Designing a minibinder against ribosomal protein uS17

The target is bacterial uS17, an RNA-binding protein of the small ribosomal subunit. The site is a stretch of strands and neighboring loops, rich in basic and aromatic side chains.

Target sequence: MAKTLTGIVTSDVADKTITVTVTSRETHPIYGKQYTVNRKYAAHDEANMAKIGDKVTISECRPISKRKTFTLDAIVEKSRGSIELKDEVLAVEA

Starting binder, 70 residues in three helices: DHYLLDEIQRLIAMIRVFLEDVGSRRLRRRFRRLARRFEEAEDDEDVSDKVLEKLRREAESLFQEVIAAQ

A model of the two together, with the target as the first chain:
């Protein structure tokens, strides 16, 4: 059964491997205070498509290595730097 | 997905939030050291369950101290 997660790329230094940080909110059952849990997942990115800051979905797969059990599913939102640079070039066209 | 990693992640997250209301430099220093040690262990693919279980116990102890200091 394929598990799909959404998170932000926090490392892209290894070839064909990204680290995706998935953020969730939890509430302590006794003290009632909310806290944010950040979990890191290693995911396979065959084409090196995702860069640090990108919002992505990753899907569970057969383990590629001990800790790499996910693959890049889609880039939901590209980081501001890469998208805005491209748009600025197009807008300056003259 | 590793059960010990997940439990320690939750403890770290809880401590960080509950410490916001505590004015103890000692507890904050302990937390920074614990968080650094956990980050190193999290990035080590070959880390043993023995190391992770020790970190879990230390995180639980720190959380109890932070709650007591509220």
């Amino acid at each position: 059964m394929a598990k799909t997660l959404t998170g932000i790329v926090t490392s892209d230094v290894a070839d064909k491997t990204i680290t995706v940080t998935v953020t969730s909110r939890e509430t302590h059952p006794i003290y009632g205070k909310q806290y944010t849990v950040n979990r890191k997942y290693a995911a396979h990115d065959e084409a090196n498509m995702a860069k640090i800051g990108d919002k992505v979905t990753i899907s569970e797969c057969r383990p590629i290595s001990k800790r790499k059990t996910f693959t890049l599913d889609a880039i939901v939102e590209k980081s501001r730097g890469s998208i805005e640079l491209k748009d600025e070039v197009l807008a300056v066209e003259a | 997905d590793h059960y010990l990693l997940d439990e320690i992640q939750r403890l770290i997250a809880m401590i960080r939030v509950f410490l916001e209301d505590v004015g103890s430099r000692r507890l904050r220093r302990r937390f920074r050291r614990l968080a650094r040690r956990f980050e190193e262990a999290e990035d080590d693919e070959d880390v043993s369950d023995k190391v992770l279980e020790k970190l879990r116990r230390e995180a639980e102890s720190l959380f109890q101290e932070v709650i007591a200091a509220q």

All structures and binding effects described here come from calculation rather than experiment.

At the start, binder helix 1 lies along the strands. Its D6, R10 and D21 form salt bridges with target R39, E26 and K33, respectively, while its M14, V17 and F18 sit against a patch made of target H28, Y31, K33 and Y35. Binder F63 and I67 reach that patch from helix 3. Around the end of helix 2, binder E42, D43 and E45 meet target K40, K66 and R67.

1. F18→L with E42→L gives a much poorer predicted binder than the start, which remains the running best. F18 rests against target Y31 and K33, and E42 against target K40. The variant cannot be placed reliably on the target, so a cost from losing the ring or the acid is only an inference.

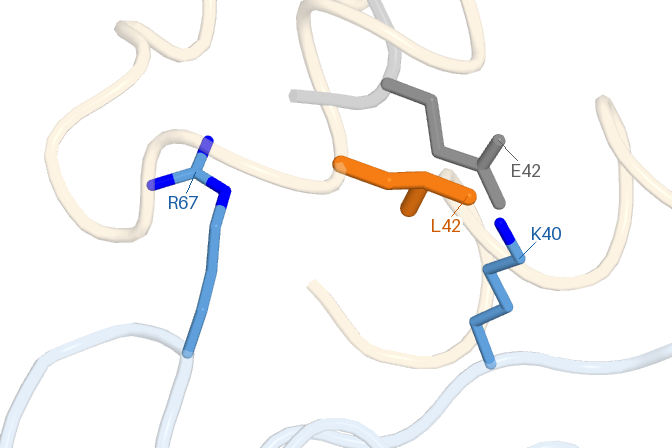
Binder E42→L beside target K40 and R67, with the old side chain gray, the new one orange and target residues blue. Here and below, any dashes link polar atoms that lie close in one sampled model; only those that persist from model to model count as bonds in the text.

2. E45→R with F63→Q is strongly disfavored by the calculation. Loop residue E45 hydrogen-bonds to the backbone of target K66 and R67, and F63 lies against target H28 and Y31. No dependable binding mode emerges. A positive charge beside a basic loop and the loss of an aromatic contact could each contribute.

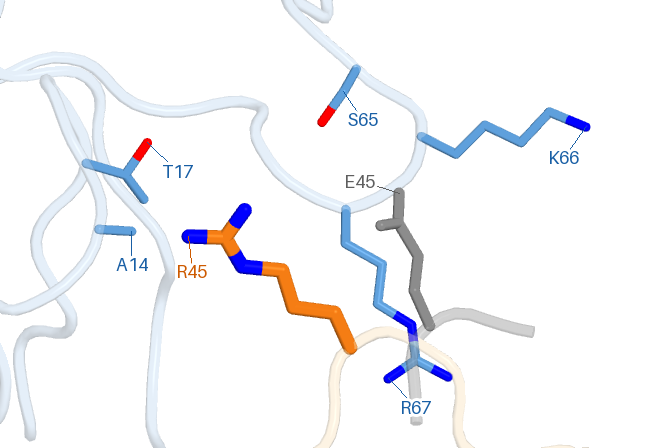
Binder E45→R with target A14, T17, S65, K66 and R67.

3. D1→T with E39→K leaves predicted affinity about the same, and neither is kept. The N-terminal threonine gains contact with target K66, and binder H2 and L5 reach target T69 and R67. However, K39 on helix 2 puts a positive charge near target K40, and binder E45 loses part of its hold on the target loop. Gains and losses may cancel.

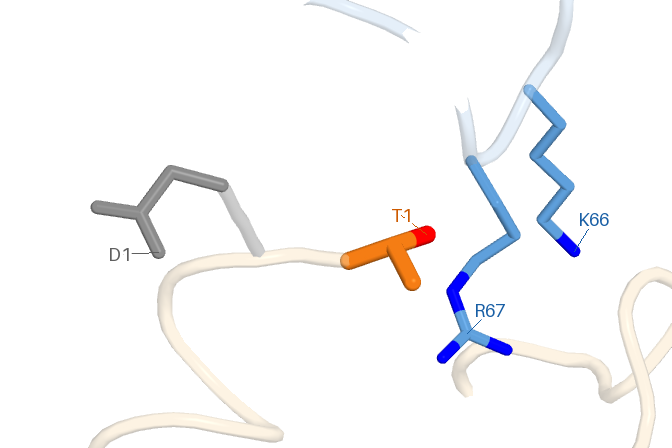
Binder D1→T near target K66 and R67, with the old binder laid onto the new pose.

4. With D21→I and E45→Q, predicted affinity is far lower. Isoleucine cannot replace the salt bridge from D21 to target K33, and glutamine removes the charge beside target K66 and R67. Losing acids plausibly hurts against so basic a surface, but the variant's placement is too uncertain to read new contacts.

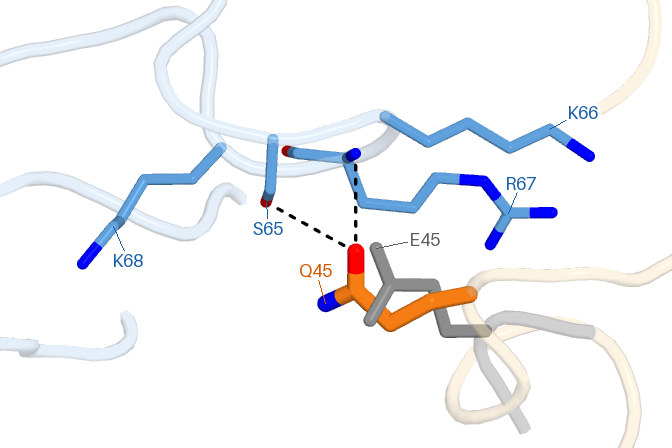
Binder E45→Q beside target S65, K66, R67 and K68.

5. R25→P with E42→D is essentially neutral in the calculation, so the start stays the running best. Position 25 has no lasting target contact either way. The shorter D42 retains the backbone hydrogen bond to target R67 and forms salt bridges with target K40 and R67, while binder E45 loses its bond to the R67 backbone. Extra salt bridges need not bring a net gain.

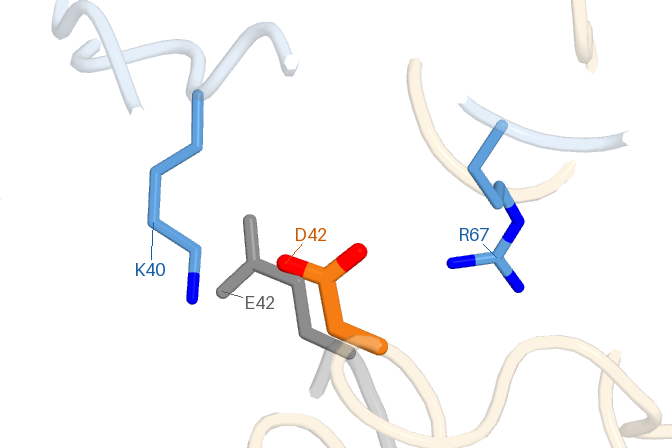
Binder E42→D with target K40 and R67.

6. With A13→G and V17→T, the modelled interface improves, and this becomes the running best. In helix 1, A13 rests on target V37, whereas glycine only grazes target Y35 and T36. T17 keeps valine's contacts with target K33 and Y35. Removing a methyl might let the helix settle against the strand, but the contacts do not explain the gain or show which change supplies it.

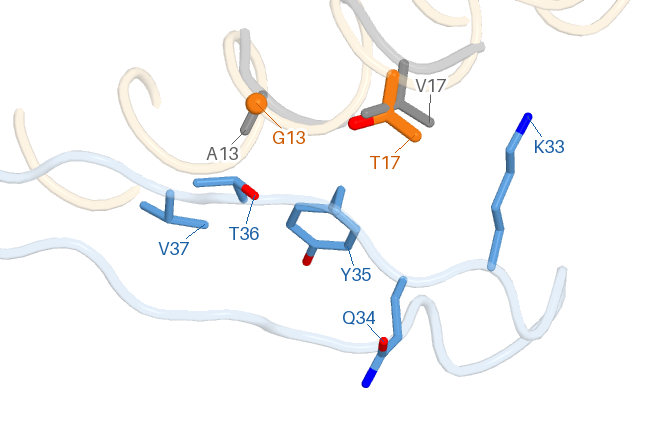
Binder V17→T and A13→G along target K33 through V37.

7. R10→F with D21→E is expected to hurt badly, and both are dropped. R10 pairs with target E26 and leans on target Y35, while D21 pairs with target K33. Phenylalanine cannot make the first salt bridge, and a longer acid may fit the second poorly, though no trustworthy complex is available to check this.

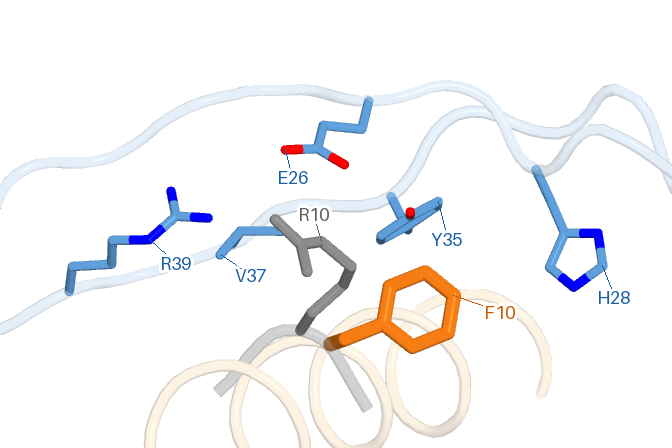
Binder R10→F among target E26, H28, Y35, V37 and R39.

8. L5→E with A41→L lowers predicted affinity. Both original residues just brush target R67; E5 loses that touch, and L41 adds nothing to it. Elsewhere, binder Q9 leaves target R39, and binder E45 loses hydrogen bonds to target S65 and K66, suggesting an indirect cost through a shift in how the binder sits.

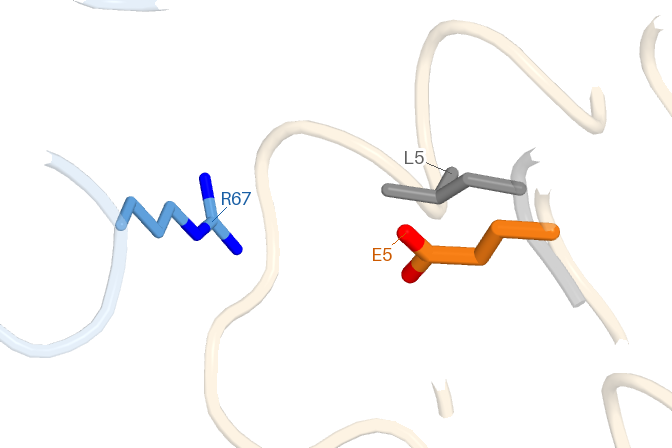
Binder L5→E near target R67.

9. E42→L with L52→V is disfavored by the calculation. L42 keeps the backbone hydrogen bond to target R67 and lies against that residue instead of target K40, while V52 in helix 3 loses a faint R67 contact. Binder D43 also loses its salt bridge to target K40, and binder E45 loosens from target K66. The acidic cluster appears to be disturbed as a whole.

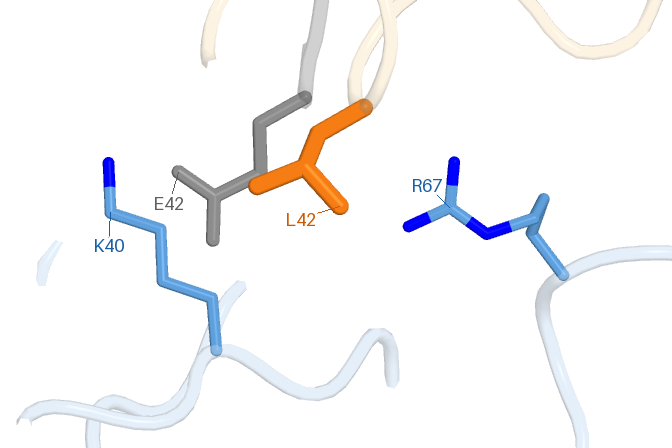
Binder E42→L with target K40 and R67.

10. H2→D, Q9→Y and Q64→D together give a better predicted binder and the new running best. Q9 in helix 1 lies against target R39; tyrosine keeps that contact, extends onto target K40 and hydrogen-bonds to its backbone, although the bridge from binder D43 to K40 goes. A ring suits the long stems of basic side chains. D2 and D64 make no stable contacts, but their negative charge could also help, so tyrosine cannot take sole credit.

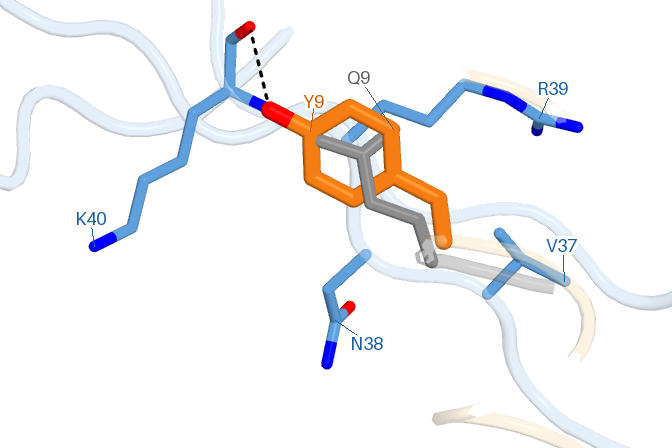
Binder Q9→Y beside target V37, N38, R39 and K40.

11. With Y9→R and E45→R, the modelled interface deteriorates sharply. R9 still touches target R39 but gives up tyrosine's contacts with target K40. R45 stays against target R67 but loses the hydrogen bonds to target S65 and K66. Each new arginine sits beside a target arginine, and repulsion plus lost bonds probably outweighs the restored bridge from binder D43 to target K40.

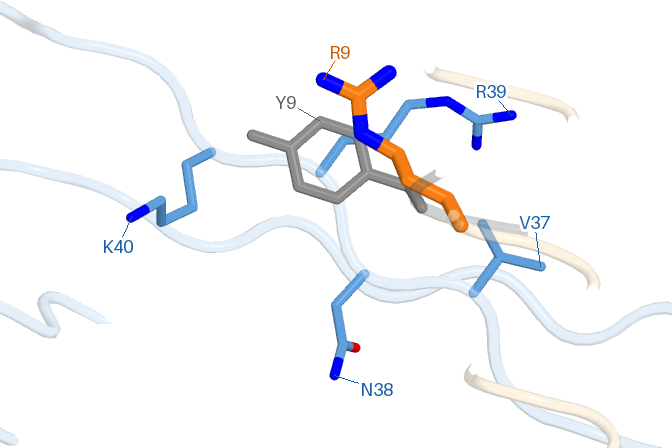
Binder Y9→R beside target V37, N38, R39 and K40.

12. R10→W with E42→R makes predicted affinity much lower. Tryptophan hydrogen-bonds to target E26 and Y35 and rests on the latter, but the E26 salt bridge is gone. R42 trades contact with target K40 for a backbone hydrogen bond to target R67. Binder M14 and F63 come off target H28 as binder F18 moves onto it, hinting that the aromatic patch is disrupted.

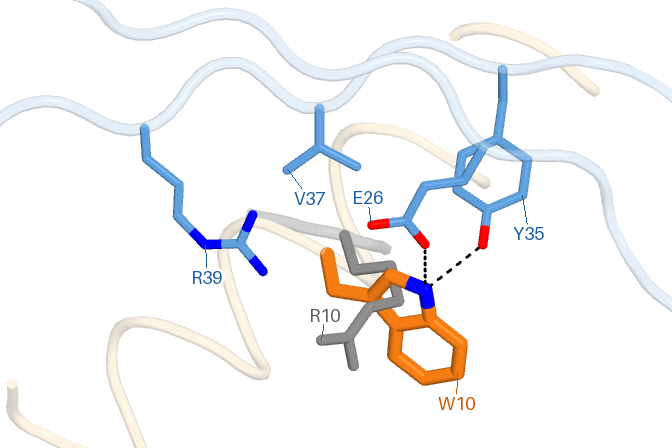
Binder R10→W among target E26, Y35, V37 and R39.

13. R10→F with D21→G yields a poorer predicted binder. F10 spreads across target E26, Y35, V37 and R39, yet the salt bridges to target E26 and K33 both disappear, and binder Y9 no longer rests on target K40. Broader nonpolar contact apparently fails to cover these losses, and glycine may also loosen the helix here.

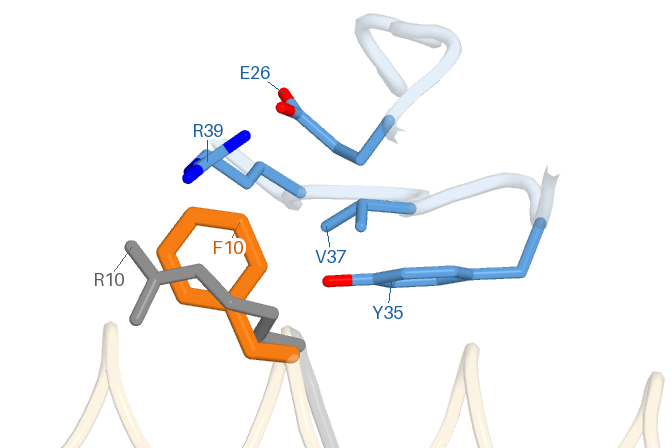
Binder R10→F among target E26, Y35, V37 and R39.

14. T17→S, F18→M and D21→F are heavily disfavored by the calculation. The original trio holds target Y31, K33 and Y35. Afterwards, S17 only skims target Q34 and Y35, M18 has no persistent contact, and F21 hardly reaches the target K33 that aspartate paired with. Binder Y9 and F63 also lose packing against target K40 and Y31, respectively, so the loosening seems to spread beyond this end of helix 1.

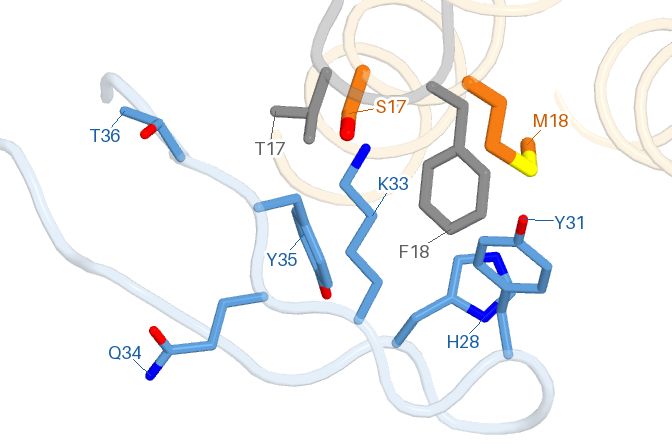
Binder T17→S and F18→M with target H28, Y31 and K33 through T36.

15. R10→V with E42→P is expected to hurt. Valine touches target Y35 but cannot pair with target E26, and proline loses the contact with target K40 and may distort helix 2. Removing the charge of R10 from beside target R39 does not appear to compensate.

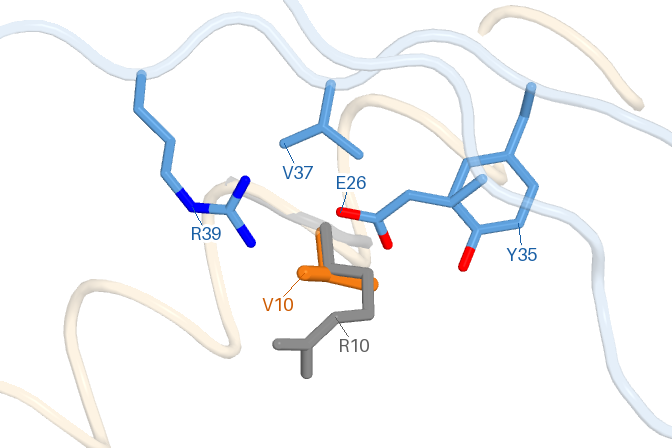
Binder R10→V among target E26, Y35, V37 and R39.

16. With D1→S and E7→S, predicted affinity is higher, and this becomes the running best. Neither the N-terminal residue nor position 7 in helix 1 holds a lasting target contact before or after, so the contacts leave the gain unexplained. It does show that a more negative binder is not automatically favored.

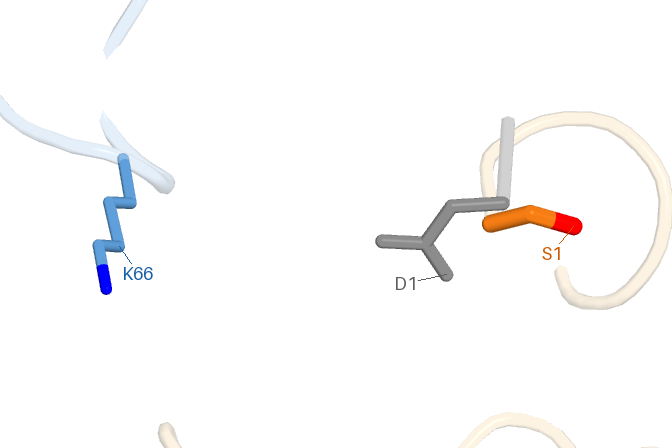
Binder D1→S with target K66.

17. Y9→Q, G13→S and T17→I produce a far poorer predicted binder, leaving the running best unchanged. Q9 touches target N38 and R39 but lacks tyrosine's hydrogen bond to the target K40 backbone. S13 gains a hydrogen bond to the target T36 backbone and contact with target V37, while I17 stays on target K33 and Y35. Losing the ring or adding bulk against the strand may be responsible, but the variant cannot separate them.

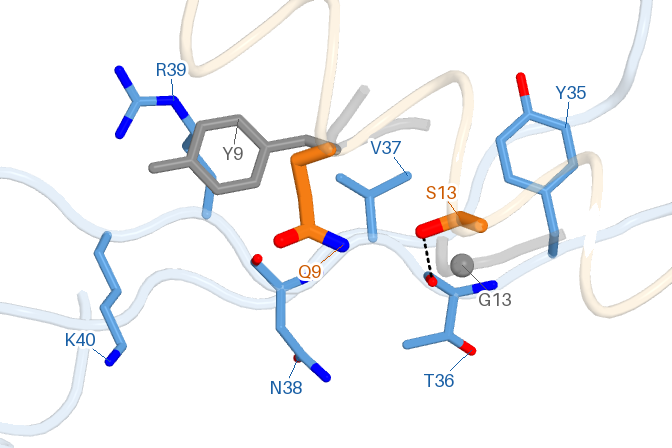
Binder Y9→Q and G13→S along target Y35 through K40.

The best design overall is variant 16, a far better predicted binder than the start, with a confidently modelled interface. It carries D1→S, H2→D, E7→S, Q9→Y, A13→G, V17→T and Q64→D.

Final sequence: SDYLLDSIYRLIGMIRTFLEDVGSRRLRRRFRRLARRFEEAEDDEDVSDKVLEKLRREAESLFDEVIAAQ

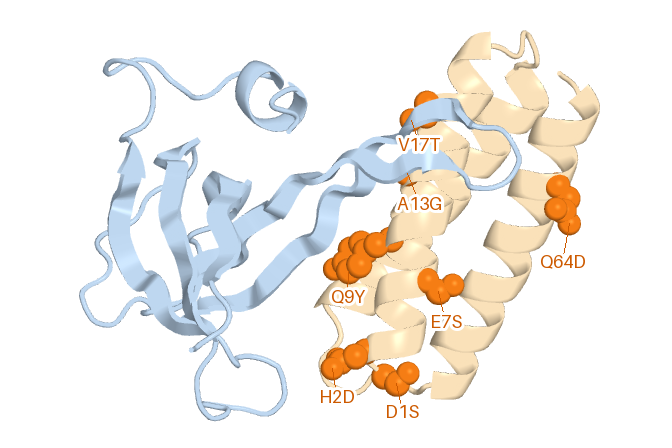
The final complex, with the target pale blue, the binder pale orange and side chains that differ from the start as orange spheres.

The predictions favor a helix 1 whose charges match the target locally: binder D6, R10 and D21 opposite target R39, E26 and K33. They favor tyrosine at binder position 9, reaching target R39 and the K40 backbone, and glycine at 13 together with threonine at 17. Large nonpolar side chains at binder 14, 18, 63 and 67 cover the patch around target H28, Y31 and Y35. Acids at binder 39, 42 and 45 face target K40 and R67, with aspartate apparently tolerated at 42.

Because every variant combines changes, these preferences for single positions are inferences. With that limit, the predictions argue against arginine at binder 9, 42 or 45, against trading R10 or D21 for nonpolar side chains, and against removing the rings at 9, 18 or 63.